# A nanobody against an Actinomyces excisionase-family protein

The target, an excisionase-family DNA-binding protein from Actinomyces, possibly a single domain: MSKSKTGPGAYSVAVSVKTFARSVELSENTVYNLIASGDIAAIRLGRAVRIPISEYARLGFATPTFGEADAR

The starting nanobody: QVQLQESGGGLVQAGGSLRLSCAASGRTFSLHIMGWFRQAPGKEREFVTAISWSSGSTNYADSVKGRFTISRDNAKNTAYLQMNSLKPEDTAVYYCAGSEYRLFRLRRLYDYWGQGTQVTVSS

Structure prediction before any mutation:
């Protein structure tokens, strides 16, 4: 029954701060600051801080896939 | 660095149309996004629409989809907002805004702002 708290869920429902920052061309520090200010939503999945994939749409950016090279 | 100047506001009856312009000058090559926010009396400034300067991709607030169209003319460093089927709830000061980032809707990431132009839609 127990599902992994930190396993494949990262690319199905939320992304790491590193992945998000790379996608939108911000530093990780800037993303953490925006999370702290409440401008970007974050959730905890186990010990990790993740950004829900829905934030891409809410903030107005195309939803990327993990490992996808920046096309631009 | 970048200066933004909007124009085209005014008074119009419900159902009418207006076209706003926003001319950018200065270091415009640093802009990734240009668009509009609006602020009605007693309300927070809210996102309306924006366009990517390089790709032309757009993002619209749900309340204006199908009625407003943003476009750009790179030769003139100008963005245009065509506002059709205007409603009294569209009454606001419209601010042109520019961002060096790639998130359309996050107001905090817009560093360049125009002075605002009043749009008033009467019933």
């Amino acid at each position: 029954m127990s599902k992994s708290k930190t396993g494949p869920g990262a690319y199905s429902v939320a992304v790491s701060v590193k992945t998000f920052a790379r996608s939108v061309e911000l530093s990780e520090n800037t993303v953490y600051n925006l999370i702290a200010s409440g401008d970007i939503a974050a959730i905890r999945l186990g010990r990790a801080v993740r950004i829900p994939i829905s934030e891409y749409a809410r903030l107005g950016f195309a939803t990327p896939t993990f490992g996808e090279a920046d096309a631009r | 660095q970048v200066q933004l100047q909007e124009s085209g506001g005014g008074l119009v009856q419900a159902g009418g149309s207006l076209r706003l312009s926003c001319a950018a000058s200065g270091r415009t090559f640093s802009l990734h996004i240009m668009g509009w926010f609006r602020q009605a009396p007693g309300k927070e400034r809210e996102f309306v629409t924006a366009i990517s300067w390089s790709s032309g991709s757009t993002n619209y607030a749900d309340s204006v989809k199908g009625r407003f169209t943003i476009s750009r003319d790179n030769a003139k460093n100008t963005a245009y907002l065509q506002m059709n089927s205007l409603k009294p709830e569209d009454t606001a000061v419209y601010y042109c805004a520019g961002s060096e980032y790639r998130l359309f809707r996050l107001r905090r990431l817009y560093d360049y702002w125009g002075q605002g132009t009043q749009v008033t839609v009467s019933s």

The nanobody's CDR3 loop lies against a target surface that combines hydrophobic residues, including Val24, Leu26, Leu59 and Phe61, with acidic Glu25 and Asp39. Numbering runs sequentially along each chain, not by an antibody scheme.

Binding verdicts come from assessing modelled interfaces, so structures and outcomes alike are computed, not measured. Each candidate carries one nanobody mutation and is compared with the reference, the best design so far.

## The CDR3 loop

Q: Arg108 forms a salt bridge with the target's Asp39. What is the call on p.Arg108Lys: keep, cut or indifferent?

A: Keep; predicted binding improves, and this candidate becomes the reference. Lysine preserves the salt bridge and also packs against Asp39, perhaps because its slimmer tip settles more closely there.

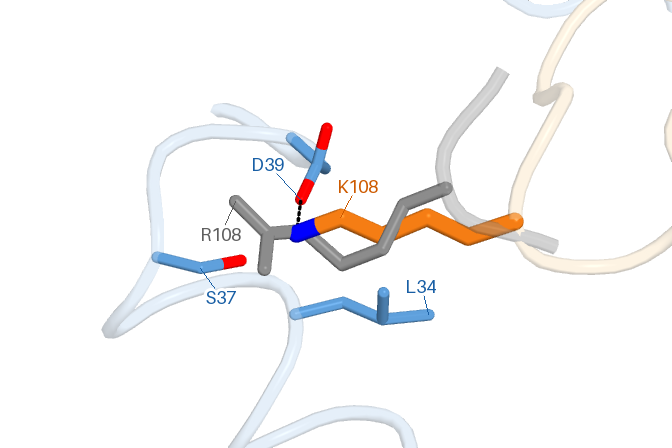
The p.Arg108Lys mutation near target Leu34, Ser37 and Asp39, with the old side chain gray, the new one orange and target residues blue. Throughout, dashed lines are the polar contacts of just the one model drawn; the description keeps to bonds found in a majority of the models.

Q: Leu106 rests against the target's Asp39 and Leu59. What does p.Leu106Pro do to binding?

A: It severely impairs predicted binding, and no reliable pose emerges. Proline shortens the hydrophobic reach and restricts the backbone, either of which could unseat the loop.

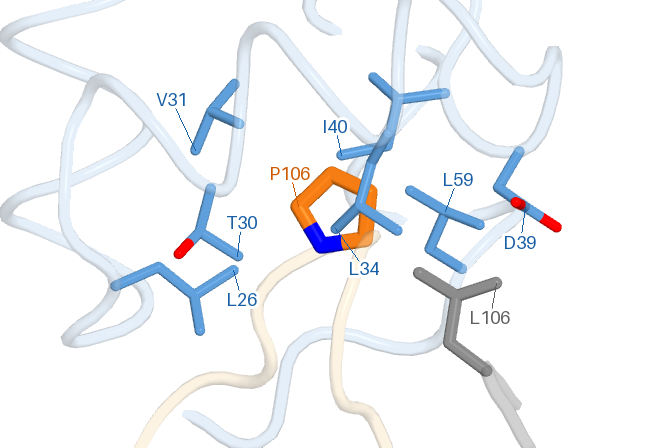
The p.Leu106Pro variant laid onto the reference pose, near target Leu34, Asp39, Ile40 and Leu59.

Q: Phe104 lies on the target's Gly60, Phe61 and Ala62, with backbone hydrogen bonds to Leu59 and Gly60. Before p.Phe104Leu goes on the order sheet, does it hurt binding?

A: No, it is predicted to be essentially neutral, so the reference stands. Leucine loses Phe61 but keeps the other packing and the hydrogen bonds, which apparently suffices in this setting.

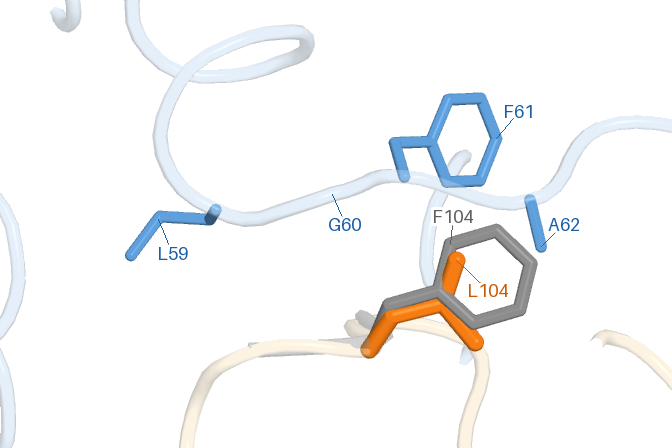
The p.Phe104Leu mutation beside target Leu59, Gly60, Phe61 and Ala62.

Q: Leu109 touches the target's Leu26. Is p.Leu109Phe likely to harm binding?

A: Yes, the predicted harm is large, and the candidate cannot be placed with confidence. Phenylalanine is still hydrophobic, so the likelier problem is fitting a broad, rigid ring beside Leu26.

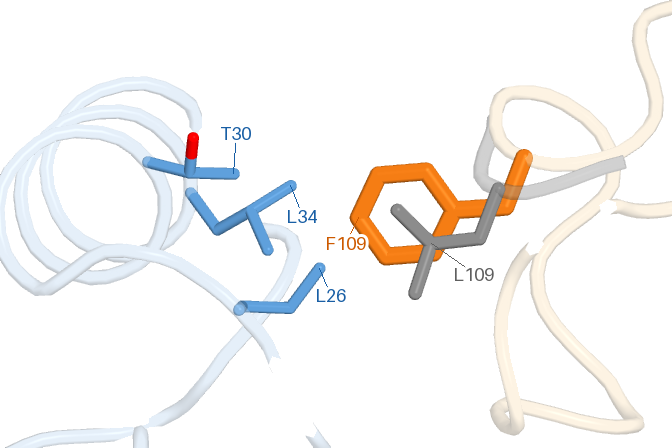
The p.Leu109Phe mutation near target Leu26, Thr30 and Leu34.

Q: Leu103 nestles among the target's Phe20, Val24, Leu59 and Phe61. Would swapping in p.Leu103Asp be an upgrade?

A: No, it is a steep predicted downgrade, with no dependable pose. Aspartate would have to shed water and bury its charge among hydrophobic residues that offer no compensating partner.

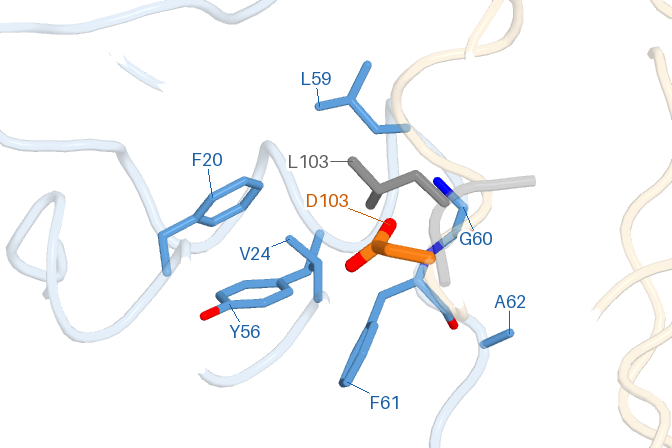
The p.Leu103Asp variant laid onto the reference pose, among target Phe20, Val24, Leu59 and Phe61.

Q: Phe104 covers the target's Gly60 through Ala62. Does p.Phe104Trp raise binding?

A: It doesn't; predicted binding drops sharply and the pose becomes uncertain. The larger indole may not fit while the loop stays close enough to hydrogen-bond with the target's backbone.

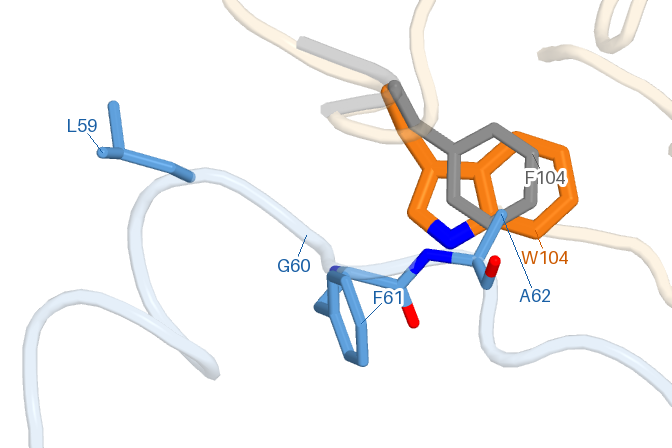
The p.Phe104Trp mutation beside target Leu59, Gly60, Phe61 and Ala62.

Q: Arg102 forms a salt bridge with the target's Glu25 and a backbone hydrogen bond with Ala62, and packs against both, plus Val24, Phe61 and Pro64. Is p.Arg102Ile a keep, a cut or indifferent?

A: Cut; predicted binding worsens. Isoleucine retains Val24, Glu25 and the backbone bond but loses the salt bridge, Phe61, Pro64 and the Ala62 packing. Nearby, nanobody Leu106 gains the target's Ile40, while Leu103 loses Phe20. Arginine's reach and charge both seem useful.

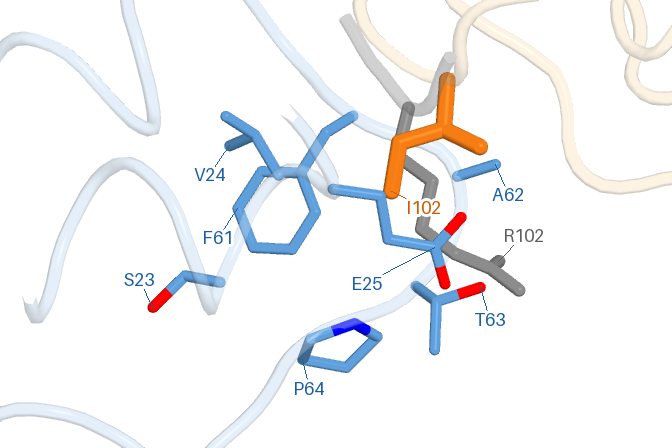
The p.Arg102Ile mutation near target Val24, Glu25, Phe61, Ala62 and Pro64.

Q: Arg105 leans on the target's Leu59 and hydrogen-bonds to it backbone to backbone. How does p.Arg105Asp affect binding?

A: It greatly impairs predicted binding, leaving no trustworthy pose. Short, negative aspartate probably cannot replace the packing of arginine's long side chain, and might disturb the backbone pairing too.

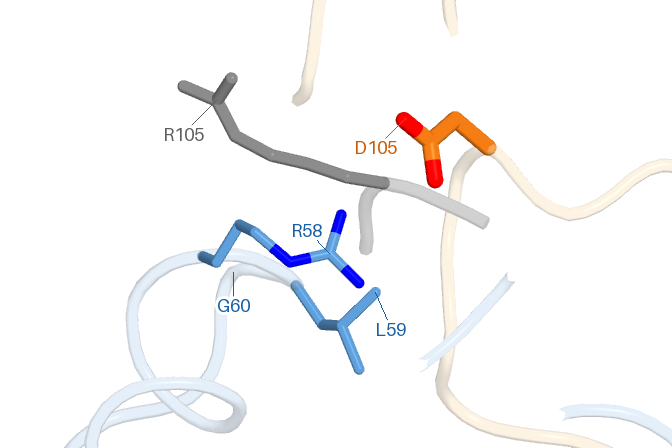
The p.Arg105Asp mutation beside target Arg58, Leu59 and Gly60.

## CDR1 and the Leu26 contact

Q: Ile33 in CDR1 touches the target's Ala62. Before ordering p.Ile33Phe, should we expect it to hurt binding?

A: Yes, predicted binding suffers. Phenylalanine still touches Ala62, so the added bulk finds no new partner, but the contacts do not explain the decline.

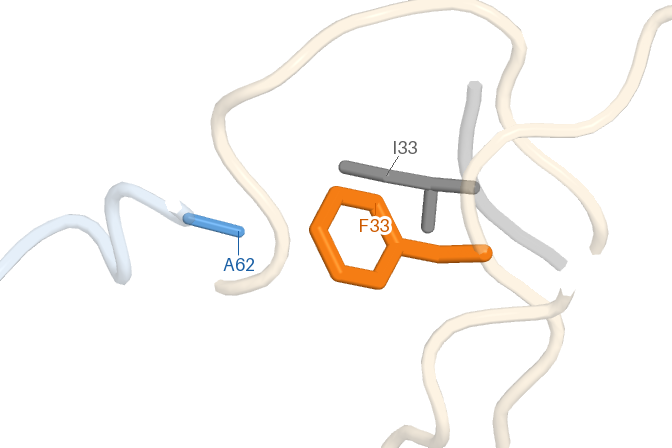
The p.Ile33Phe mutation beside target Ala62.

Q: Tyr101 in CDR3 packs against the target's Leu26. Is p.Tyr101Asn likely to be harmful?

A: No, it is predicted to be beneficial, and the candidate becomes the reference, with Lys108 retained. Asparagine still meets Leu26. Meanwhile, nanobody Arg102 gains a backbone hydrogen bond to the target's Val24, and Leu109 reaches its Leu34. Removing the ring may let the loop sit closer.

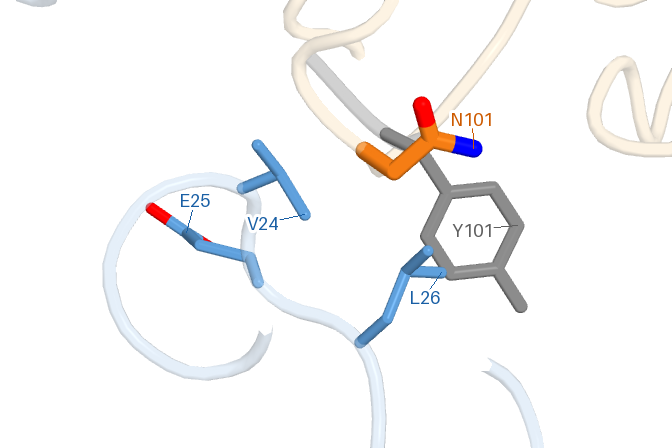
The p.Tyr101Asn mutation near target Val24, Glu25 and Leu26.

## CDR3 around the target's Leu59

Q: With Asn101 in place, Phe104 still lies on the target's Gly60, Phe61 and Ala62. Would p.Phe104Leu be an upgrade here?

A: No, it is now a major predicted downgrade. Leucine again keeps the backbone bonds and loses Phe61, while nanobody Arg105 picks up the target's Gly60. These small changes do not explain the gap from the earlier result, which suggests that tolerance depends on the rest of the loop.

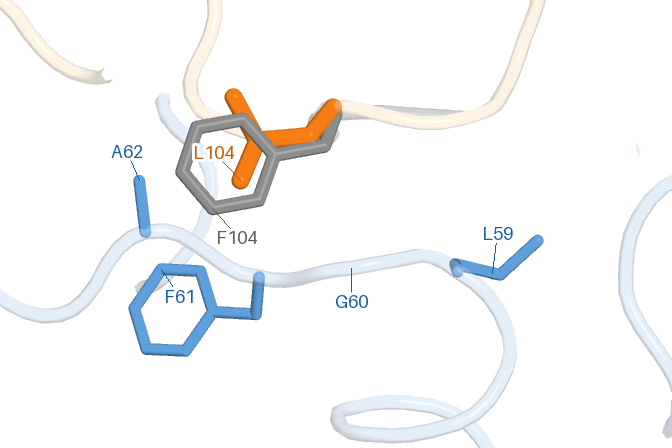
The p.Phe104Leu mutation against target Leu59, Gly60, Phe61 and Ala62.

Q: Leu106 sits between the target's Asp39 and Leu59. Does p.Leu106Phe raise binding?

A: It doesn't; predicted binding falls a long way, and no credible pose is found. With both proline and phenylalanine faring badly, this spot seems to need leucine's size and shape.

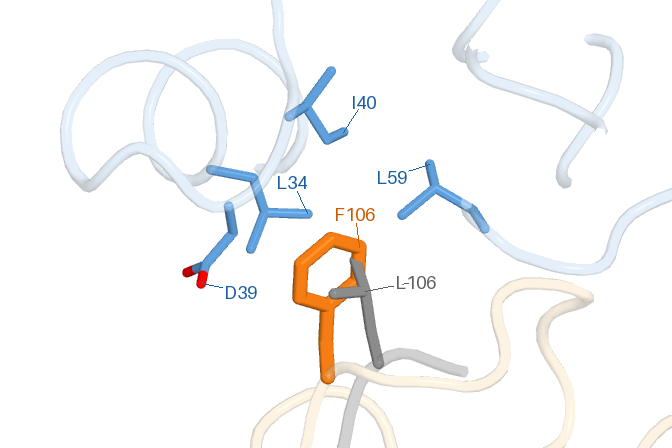
The p.Leu106Phe mutation near target Leu34, Asp39, Ile40 and Leu59.

Q: Arg105 packs on the target's Leu59 and pairs with its backbone. What is the call on p.Arg105Lys: keep, cut or indifferent?

A: Cut; predicted binding is far worse. Lysine keeps both interactions and adds Gly60, but nanobody Arg102 loses its packing on the target's Ala62 and Pro64. Positive charge alone is apparently not enough, and arginine may help position the loop.

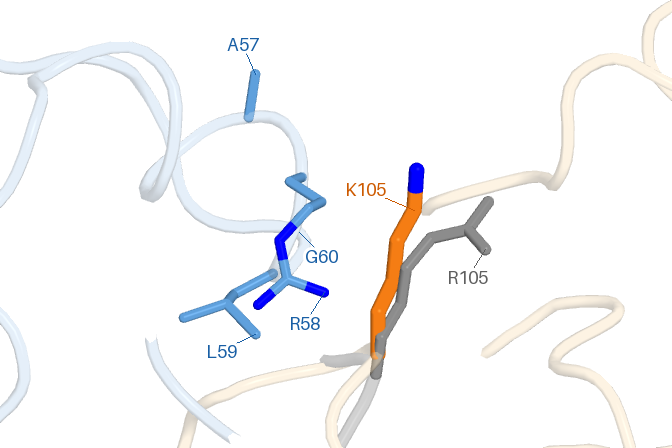
The p.Arg105Lys mutation near target Arg58, Leu59 and Gly60.

## CDR2 and the Leu34 side of the site

Q: Ser55 in CDR2 only grazes the target's Thr63 and Thr65. What does p.Ser55His do to binding?

A: It impairs predicted binding. Histidine brushes only Thr63, and nanobody Phe104 loses the target's Phe61. Extra bulk at the rim may nudge CDR3 out of position.

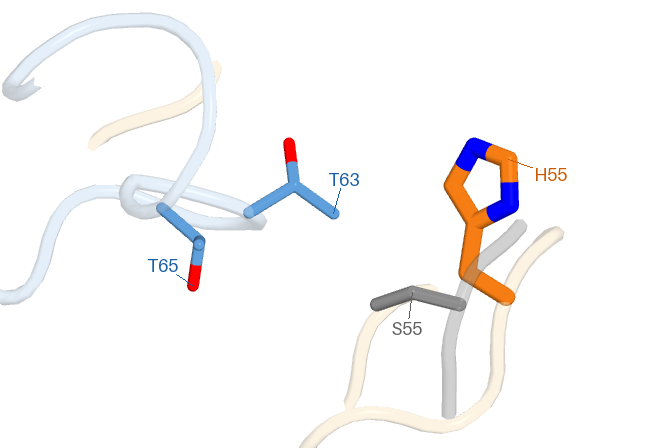
The p.Ser55His mutation near target Thr63 and Thr65.

Q: Lys108 packs against the target's Asp39 and forms a salt bridge with it. If we order the reversion p.Lys108Arg, does binding suffer?

A: No, the prediction is essentially neutral, and Lys108 stays. Arginine keeps both interactions, adding packing on Leu34 and a hydrogen bond to Ser37 without a net gain. Either positive residue seems to serve, and lysine's earlier advantage may depend on context.

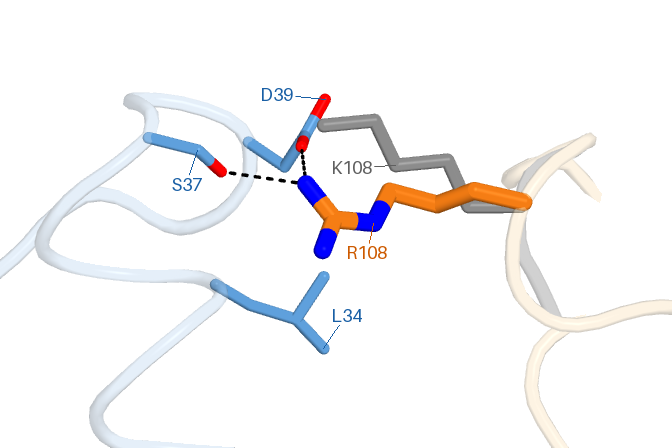
The p.Lys108Arg mutation near target Leu34, Ser37 and Asp39.

Q: Leu109 now touches the target's Leu26 and Leu34. Is p.Leu109Tyr likely to be harmful?

A: Yes, it is predicted to be very harmful, with no convincing pose. Tyrosine fares as phenylalanine did, which points to the ring they share more than to the hydroxyl.

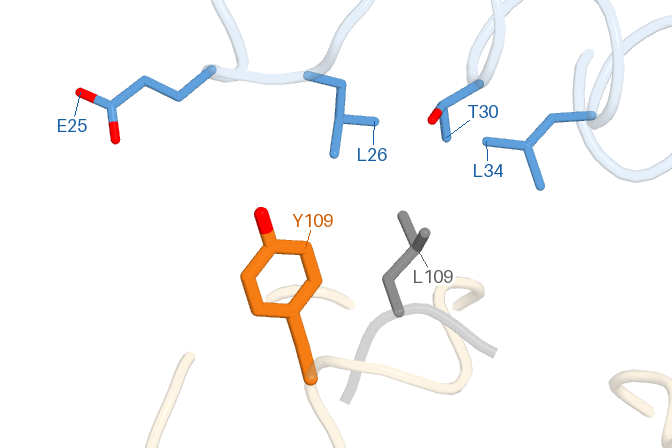
The p.Leu109Tyr mutation near target Glu25, Leu26, Thr30 and Leu34.

## CDR3 positions 101 to 104

Q: Phe104 spans the target's Gly60 through Ala62, with backbone bonds to Leu59 and Gly60. Would p.Phe104Trp be an upgrade alongside Asn101?

A: No, it is again a large predicted downgrade, and the pose is unresolved. Tryptophan appears too bulky for this stretch with either tyrosine or asparagine at 101.

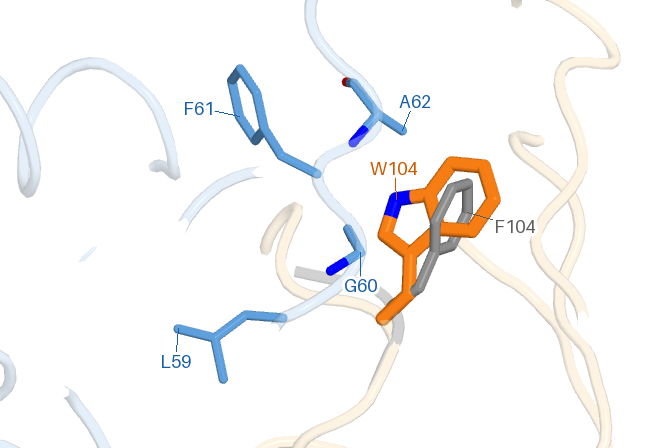
The p.Phe104Trp mutation against target Leu59, Gly60, Phe61 and Ala62.

Q: Asn101 rests on the target's Leu26. Does p.Asn101Ser raise binding?

A: It does in the prediction, making this candidate the reference. Serine keeps the same contact, so no new interaction explains the gain. The progression from tyrosine to asparagine to serine suggests that a smaller side chain fits better.

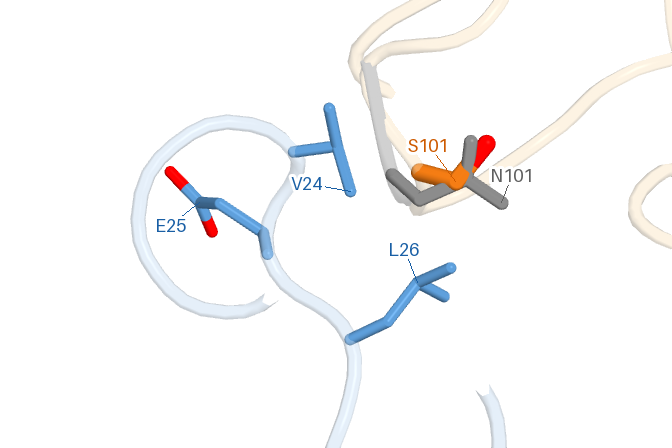
The p.Asn101Ser mutation near target Val24, Glu25 and Leu26.

Q: Arg102 packs across the target's Val24, Glu25, Phe61, Ala62 and Pro64, with a salt bridge to Glu25 and backbone bonds to Val24 and Ala62. Is p.Arg102Val a keep, a cut or indifferent?

A: Cut; predicted binding worsens greatly. Valine keeps only the Val24 and Phe61 packing and the Ala62 backbone bond. Nanobody Leu103 gains Phe61, but His32, Ile33 and Ser101 lose the target's Glu25, Ala62 and Leu26, respectively. Like isoleucine, valine probably lacks the length and charge to tie this region together.

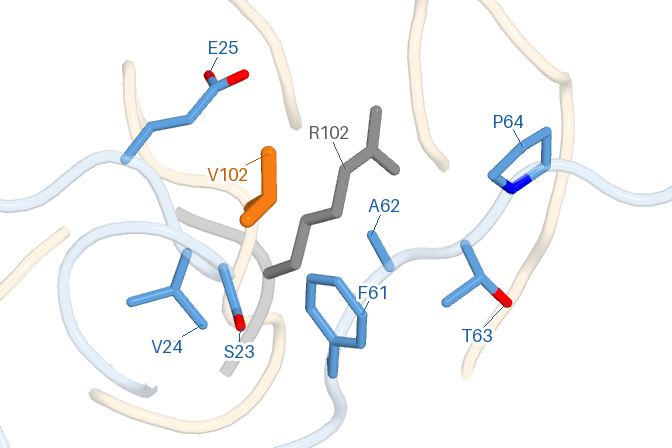
The p.Arg102Val mutation near target Val24, Glu25, Phe61, Ala62 and Pro64.

## The whole interface

The best design carries p.Tyr101Ser and p.Arg108Lys. It is predicted to bind far better than the start, with a confidently modelled interface.

Its sequence: QVQLQESGGGLVQAGGSLRLSCAASGRTFSLHIMGWFRQAPGKEREFVTAISWSSGSTNYADSVKGRFTISRDNAKNTAYLQMNSLKPEDTAVYYCAGSESRLFRLRKLYDYWGQGTQVTVSS

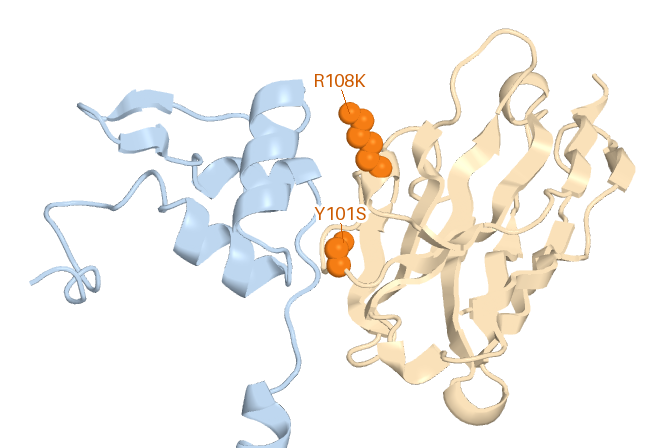
The final complex, with the target pale blue, the nanobody pale orange and side chains that differ from the start as orange spheres.

The predictions favor a CDR3 that pairs its backbone with the target's at positions 102, 104 and 105 and places Leu103 against the target's Phe20, Val24 and Leu59. Phenylalanine is the dependable choice at 104, and leucine suits 106 and 109. The target's Glu25 calls for arginine at 102, while its Asp39 accepts lysine or arginine at 108. Position 105 prefers arginine even over lysine, and 101 does best with small serine.

The same predictions argue against aspartate at 103 or 105, short hydrophobic residues at 102, proline at 106, and tryptophan or, depending on context, leucine at 104. They also disfavor the rings tried at 33, 55, 106 and 109, suggesting that this target rewards close fit over added bulk.